The target is a PaaI family thioesterase from an unclassified Paraburkholderia, possibly just one domain of the protein. The site spans several strands and adjoining loops, mixing charged residues with histidines and tryptophans.

Target sequence: MYFRKSERGHVVGMYVREAHRNLGQMMHGGAVCMLADTAITWASKYSRQPAVRVLTTGLTVNFMGNAEPGDWVEAHVDVLRSGKRVIFSDCRIWANAKCIAQASGQFQVMGEIDS

The binder is a nanobody, numbered sequentially along its chain, and starts as: QVQLVESGGGLVQSGDSLRLSCTASGRISSFDVLGWYRQAPGKRRELVADIFSNGDTIYADSVKGRFTISRDNTKDTVYLQMNSLKPEDTAVYYCNAKDNRLMQGYWGKGTQVTVSS

Modelled complex:
């Protein structure tokens, strides 16, 4: 496991590993997308009680910086709207004090999670 | 420009406690995340703890259960309570603040913590 969740699940973070780098020795864009998808999905599922199952129907990632192997990278999620049928969320992705990406997610609510 | 000033570092013995403080020149309620990072000699700067405006927290595994991050918005200060200190906790500790809206991050200048065996 390489993702760490915050106590309440609004942040997901990871250290960048050598396997995550692209040819330019930076964090691969696909790894950034995976972090964004994971973070936004988790926060969206648990945005209300009882928690819900969701299906991702849209994910947009805007890249604005890079991270290197060894960097701590974290996604800060904001659940913008948790509706009955659709949830909208976004996040900011940080490498230390540098914001490297912004992402937005749209999710279809598929029902409540059995506890 | 926001300034972050750390204090409370020092030399202590293994098993001791210390409380670090970080005071901001602006209101800390304007930041989405406040945190502590540390850097030991020859190592990369690593996360210690983050605290979010809604009270959510994340800790490095090596400090979980021993360290507690907290904030006091009325004093514009974030704290790191460090209990059961170990020699491997020796590092310069840096305060960090992040504003998600502006996508701006800030570092303090750091405070040295040294834990002798």
């Amino acid at each position: 496991m390489y993702f760490r969740k915050s106590e309440r699940g609004h942040v997901v973070g990871m250290y960048v590993r050598e396997a995550h780098r692209n040819l330019g020795q930076m964090m691969h864009g696909g790894a950034v997308c995976m972090l964004a998808d994971t973070a936004i999905t988790w926060a969206s599922k648990y945005s209300r009680q009882p928690a819900v199952r969701v299906l991702t129907t849209g994910l947009t990632v805007n890249f604005m910086g890079n991270a290197e192997p060894g960097d701590w990278v974290e996604a800060h999620v904001d659940v913008l709207r948790s509706g009955k049928r659709v949830i909208f969320s976004d996040c900011r992705i940080w490498a230390n004090a540098k914001c490297i990406a912004q992402a937005s997610g749209q999710f279809q609510v598929m029902g409540e999670i059995d506890s | 420009q926001v300034q972050l000033v750390e204090s409370g570092g020092g030399l202590v013995q293994s098993g001791d406690s210390l409380r670090l403080s970080c005071t901001a020149s602006g209101r800390i309620s304007s930041f989405d995340v406040l945190g502590w990072y540390r850097q030991a000699p020859g190592k990369r700067r690593e996360l210690v703890a983050d605290i979010f405006s809604n009270g959510d927290t994340i800790y490095a595994d090596s400090v979980k259960g021993r360290f507690t991050i907290s904030r006091d918005n009325t004093k514009d200060t974030v704290y790191l309570q460090m209990n059961s200190l170990k020699p491997e906790d020796t590092a310069v500790y840096y305060c960090n603040a992040k504003d998600n809206r502006l996508m701006q991050g800030y570092w303090g200048k750091g405070t040295q913590v040294t834990v002798s065996s």

All structures and outcomes here are computed predictions, and none comes from an experiment. Each trial edits the running best and is compared with it.

Trial 1 makes G55D, T57Y, I58V and D99I. In CDR2, G55 grazes target R8, T57 forms a backbone hydrogen bond with target E7, and I58 rests on target R4, S6 and W72. D99, in CDR3, skims target W94. As for these edits, the binder ends up binding far worse in the prediction. No reliable pose emerges, and no single edit can be blamed.

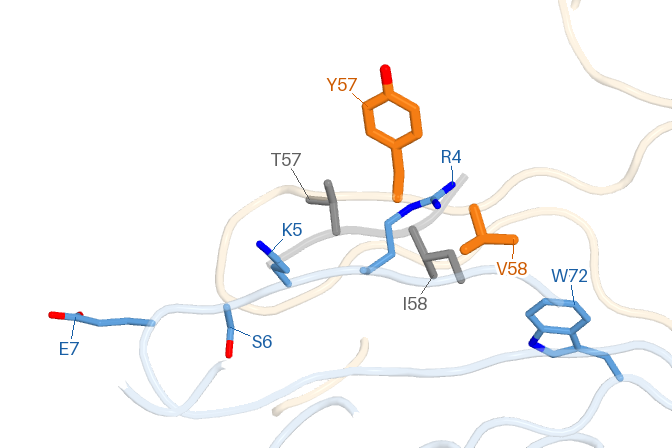
I58V and T57Y near target R4, S6, E7 and W72, with old side chains gray, new ones orange and target residues blue. Here and below, any dashes link polar atoms that lie close in one sampled model; some don't hold up in repeat predictions, and the text doesn't count them.

Trial 2 combines D50E, G55R, I58L and D99T. D50, in CDR2, lies near the like charge of target E74, and the other positions have the contacts just described. In silico, the set should sharply lower affinity. The binder again has no dependable placement. Both sets alter G55, I58 and D99, leaving several suspects.

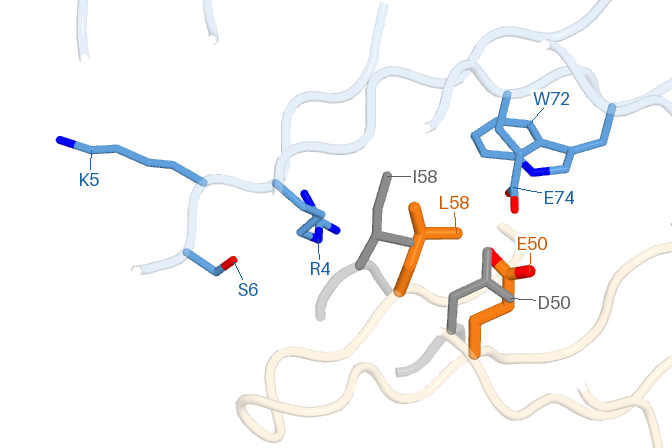
I58L and D50E near target R4, S6, W72 and E74.

Trial 3 is D99W alone, enlarging the residue that skims target W94. With it applied, binding is presumably much reduced, and the model cannot settle on a pose. So faint an original contact does not explain this, though the aspartate may help shape CDR3.

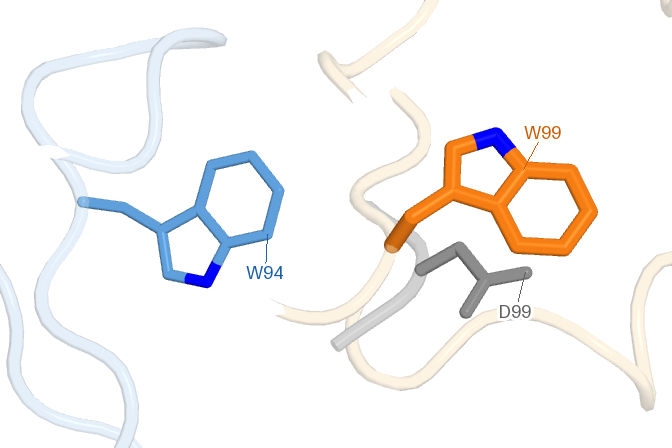
D99W, laid onto the earlier pose, beside target W94.

Trial 4 is N100D in CDR3. N100 hydrogen-bonds to target H76 and W94, lies against target H76 and R92, and makes a backbone hydrogen bond with that arginine. Predicted affinity after the edit: about unchanged. Aspartate keeps the packing and the bonds to H76 and W94, probably because it has nearly the same shape. The backbone bond goes, as does binder R44's contact with target G70. The starting design remains the running best.

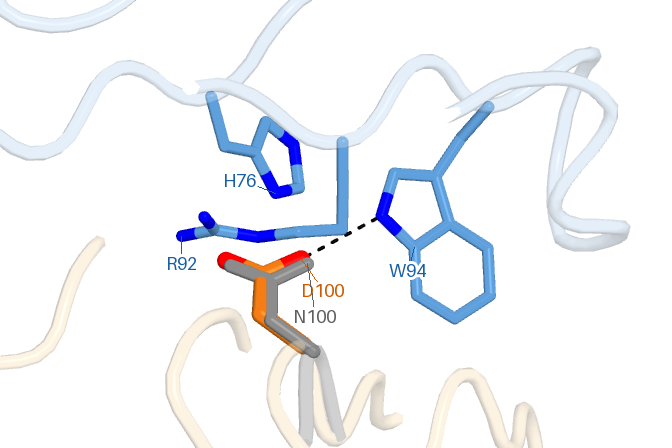
N100D among target H76, R92 and W94.

Trial 5 is F52L in CDR2, where the phenyl ring sits on target V11 and H76. Due to this edit, the modelled interaction is reinforced. Leucine keeps V11 and trades H76 for target H10, while binder D56 gains a further hydrogen bond to H10. The smaller hydrophobic side chain may let CDR2 settle closer to the target loop. F52L is carried forward.

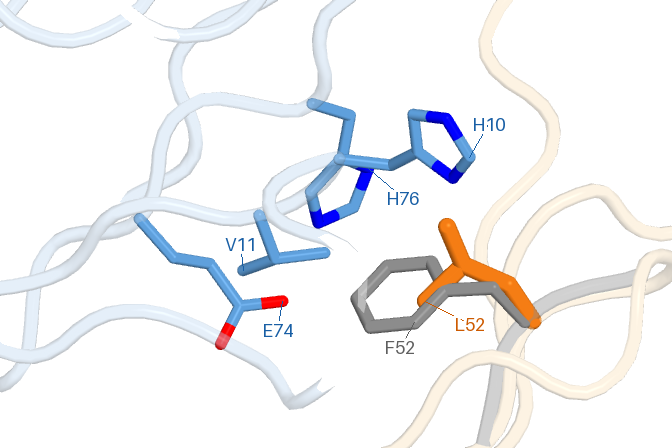
F52L with target H10, V11, E74 and H76.

Trial 6 is K98W in CDR3. The lysine forms a salt bridge with target E74, lies along target H76 and W94, and hydrogen-bonds to the backbone of target N96. The model says the edit greatly weakens the interface, and it finds no convincing pose. Tryptophan lacks the charge and flexible reach that probably let lysine serve all these partners.

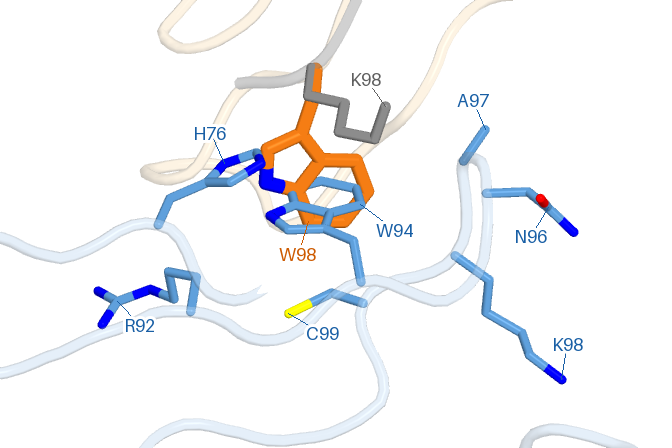
K98W, laid onto the earlier pose, near target H76, R92, W94 and N96.

Trial 7 is M103Y, at a CDR3 position resting on target M64, R92 and C99. As for this edit, the binder ends up with better predicted binding. Tyrosine touches the same residues, so the contacts alone do not explain the gain. A rigid ring may cover the sulfur-containing side chains and the arginine more fully. M103Y joins the running best.

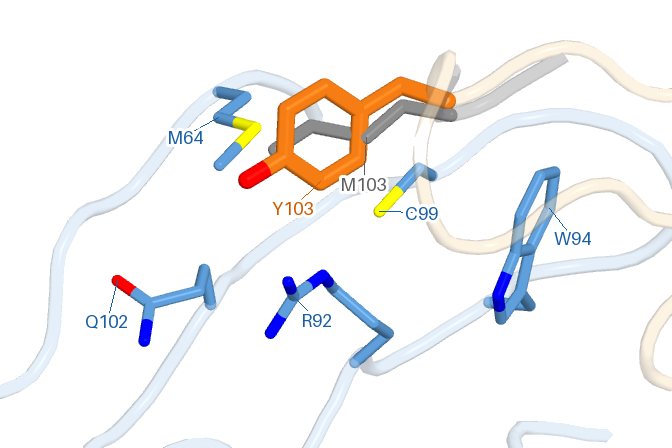
M103Y against target M64, R92 and C99.

Trial 8 brings D32N, S53P, I58L and N100D. Neither D32 in CDR1 nor S53 in CDR2 touches the target consistently. I58 now lies on target R4, K5, S6 and W72, and N100 still engages target H76, R92 and W94. In silico, the combination should raise affinity, and all four edits are kept.

N32 and P53 make no steady contact either, and L58 keeps its predecessor's partners except K5. D100 exchanges the backbone bond to R92 for a salt bridge. Binder L47 gains a backbone hydrogen bond to target Y15, and binder D56 now presses against target S6. The salt bridge may help, as may proline stiffening CDR2, but N100D alone was neutral earlier and the credit cannot be assigned.

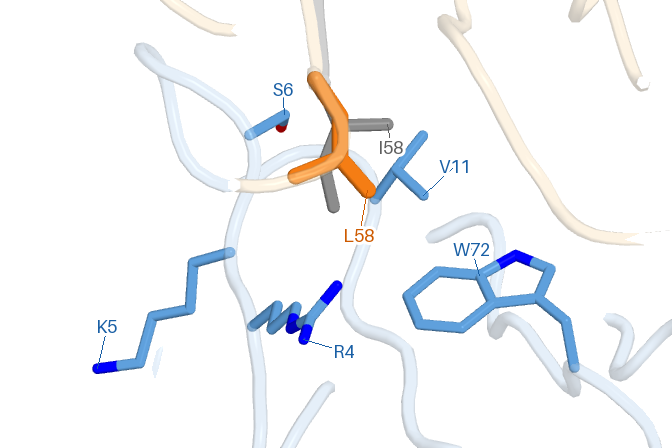
I58L beside target R4, K5, S6 and W72.

Trial 9 makes D50N, D100E, Y103R and G105K. D50 neighbors target E74, D100 bonds with target H76, R92 and W94, Y103 covers target M64, R92 and C99, and G105 in CDR3 brushes target W94 and A97. With these applied, binding is presumably far weaker. No trustworthy pose remains. New positive charges near target R92 could be repelled, and glutamate could overreach the aspartate's partners, but neither effect is isolated.

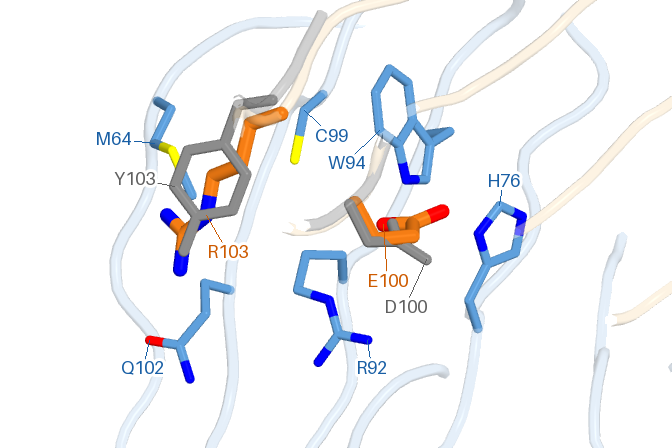
Y103R and D100E, laid onto the earlier pose, near target M64, H76, R92 and W94.

Trial 10 combines D56N, L58D, G105A and Y106N. D56, in CDR2, hydrogen-bonds to target S6 and H10 and to the target backbone from E7 through H10. L58 lies on target R4, S6 and W72, G105 brushes target W94 and A97, and Y106 in CDR3 grazes A97. Predicted affinity after these edits: greatly reduced, with the placement uncertain. A carboxylate suits a loop of backbone NH groups better than an amide does, and aspartate is a poor cover for tryptophan, so either CDR2 edit could be responsible.

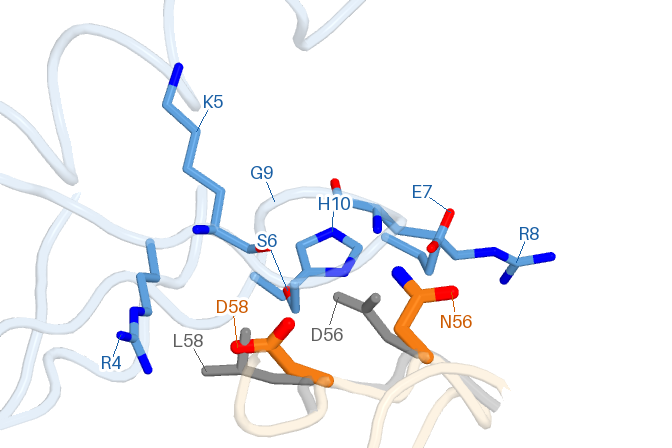
D56N and L58D, laid onto the earlier pose, along the target stretch from R4 to H10.

Trial 11 makes L52F, D100L, Y103F and Y106W. L52 touches target H10 and V11, D100 holds target H76, R92 and W94, Y103 lies over target M64, R92 and C99, and Y106 just reaches target A97. Due to these edits, the predicted interaction is severely undermined. The model offers no credible pose. Leucine cannot make the polar bonds of D100, and L52F undoes an earlier gain, though their shares in the loss are unknown.

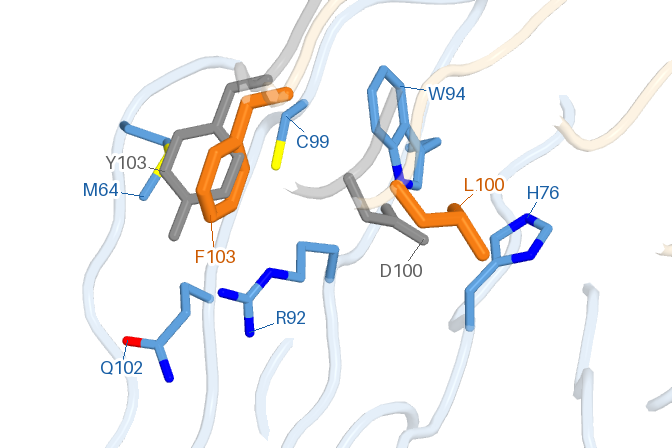
D100L and Y103F near target M64, H76, R92 and W94.

Trial 12 is N54S in CDR2. N54 has a backbone hydrogen bond with target R8 and also bonds to target H10. The model says the edit leaves the interface about as strong. Serine keeps only the backbone bond, and binder D56 loses its packing on target S6 and its bond to target G9. The asparagine's link to H10 therefore seems dispensable. The running best stays as it is.

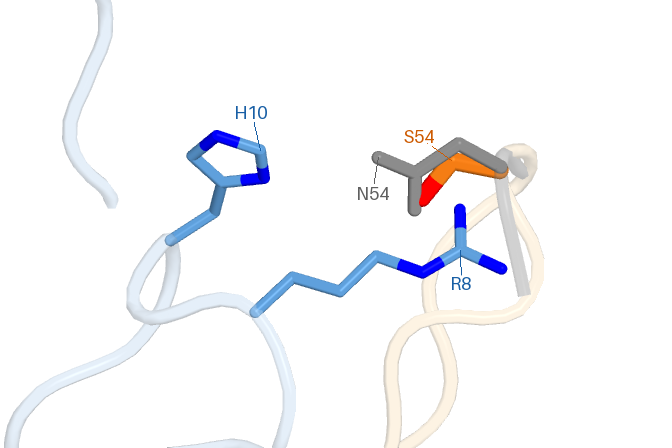
N54S beside target R8 and H10.

Trial 13 is D99L, returning to the light contact with target W94. As for this edit, the binder ends up binding far worse in the model, without a well-defined pose. Leucine is much nearer aspartate's size than tryptophan is, so lost charge or polarity looks a likelier cause than bulk alone.

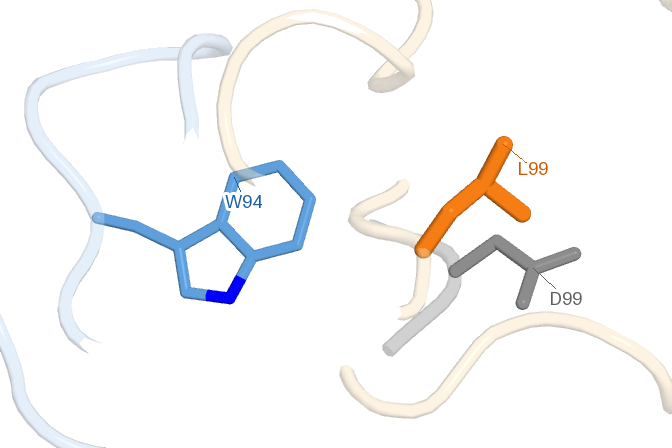
D99L, laid onto the earlier pose, beside target W94.

Trial 14 brings V33I, D50F, N54Q and D100S. V33 in CDR1 rests on target H76, D50 is near target E74, N54 bonds to target R8 and H10, and D100 ties into target H76, R92 and W94. In silico, the set should lower affinity substantially.

I33 still touches H76, and F50 lies on target V11, E74 and H76. Q54 keeps the R8 bond but merely leans on H10, while S100 hardly reaches R92 and W94. In the framework, Y37 leaves target W72, R44 loses a salt bridge with target E68, and L47 loses its bond to target Y15. The missing polar contacts plausibly outweigh relief of the charge repulsion at position 50.

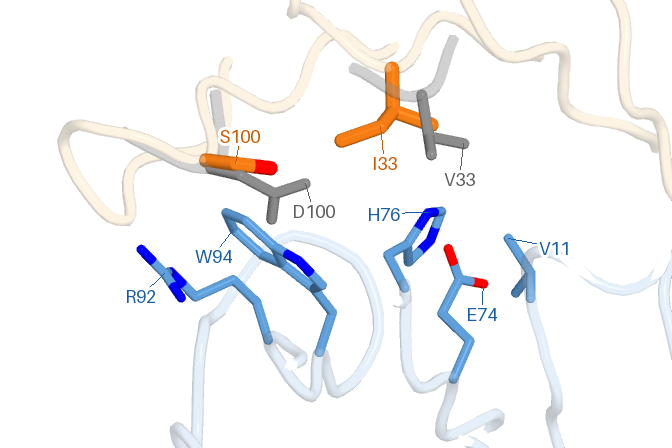
D100S and V33I with target V11, E74, H76, R92 and W94.

Trial 15 is Y106G, removing a ring that only grazes target A97. With it applied, binding is presumably maintained. Glycine grazes A97 too, and binder D56 loses its packing on target S6. The ring apparently adds little, and the edit is not carried forward.

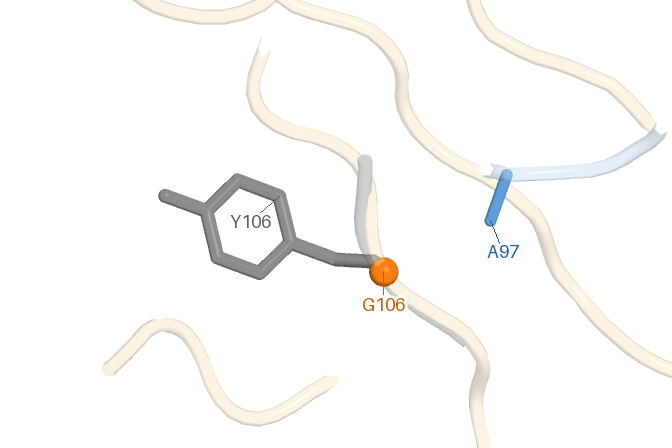
Y106G next to target A97.

Trial 16 is V33S, at the CDR1 valine resting on target H76. Predicted affinity after the edit: much reduced. Serine hydrogen-bonds to target E74 instead. Binder S29, Y37 and D50 pick up target R8, N96 and R4 respectively, while the framework contacts of Y37 with target W72, R44 with target G70 and L47 with target Y15 disappear. This suggests that the binder shifts without the valine's hydrophobic support, and that the new contacts do not compensate.

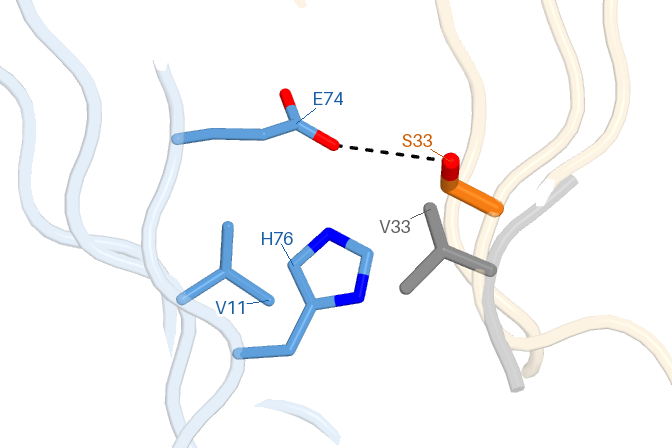
V33S near target V11, E74 and H76.

The overall best is the trial 8 design, carrying D32N, F52L, S53P, I58L, N100D and M103Y. It has a confidently modelled interface and is predicted to bind far better than the start.

Final sequence: QVQLVESGGGLVQSGDSLRLSCTASGRISSFNVLGWYRQAPGKRRELVADILPNGDTLYADSVKGRFTISRDNTKDTVYLQMNSLKPEDTAVYYCNAKDDRLYQGYWGKGTQVTVSS

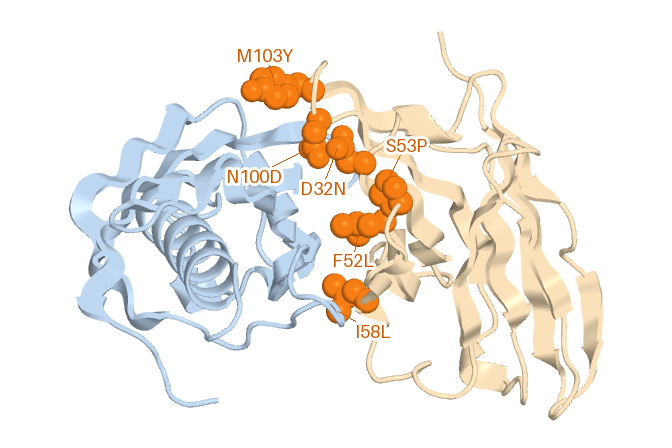
The whole final complex, with the target pale blue, the binder pale orange and side chains that differ from the start as orange spheres.

The predictions favor a binder that grips the target's S6 to H10 loop with CDR2 and the area around its H76, R92 and W94 with CDR3. In CDR2, that means leucine rather than phenylalanine at 52 and, on less direct evidence, aspartate at 56 and a branched hydrophobic residue at 58. In CDR3, they favor lysine at 98 for target E74, aspartate at 99, aspartate or asparagine at 100, and tyrosine at 103 over target M64, R92 and C99. Binder V33 supplies hydrophobic contact with target H76, while framework Y37, R44 and L47 line the target's E68 to W72 stretch.

Positions 54 and 106 tolerate smaller residues without predicted gain. The changes to avoid are serine at 33, tryptophan at 98 and hydrophobic replacements at 99, even though D99 hardly touches the target. The like-charge pairing of binder D50 with target E74 remains an open question, since that position is never edited alone.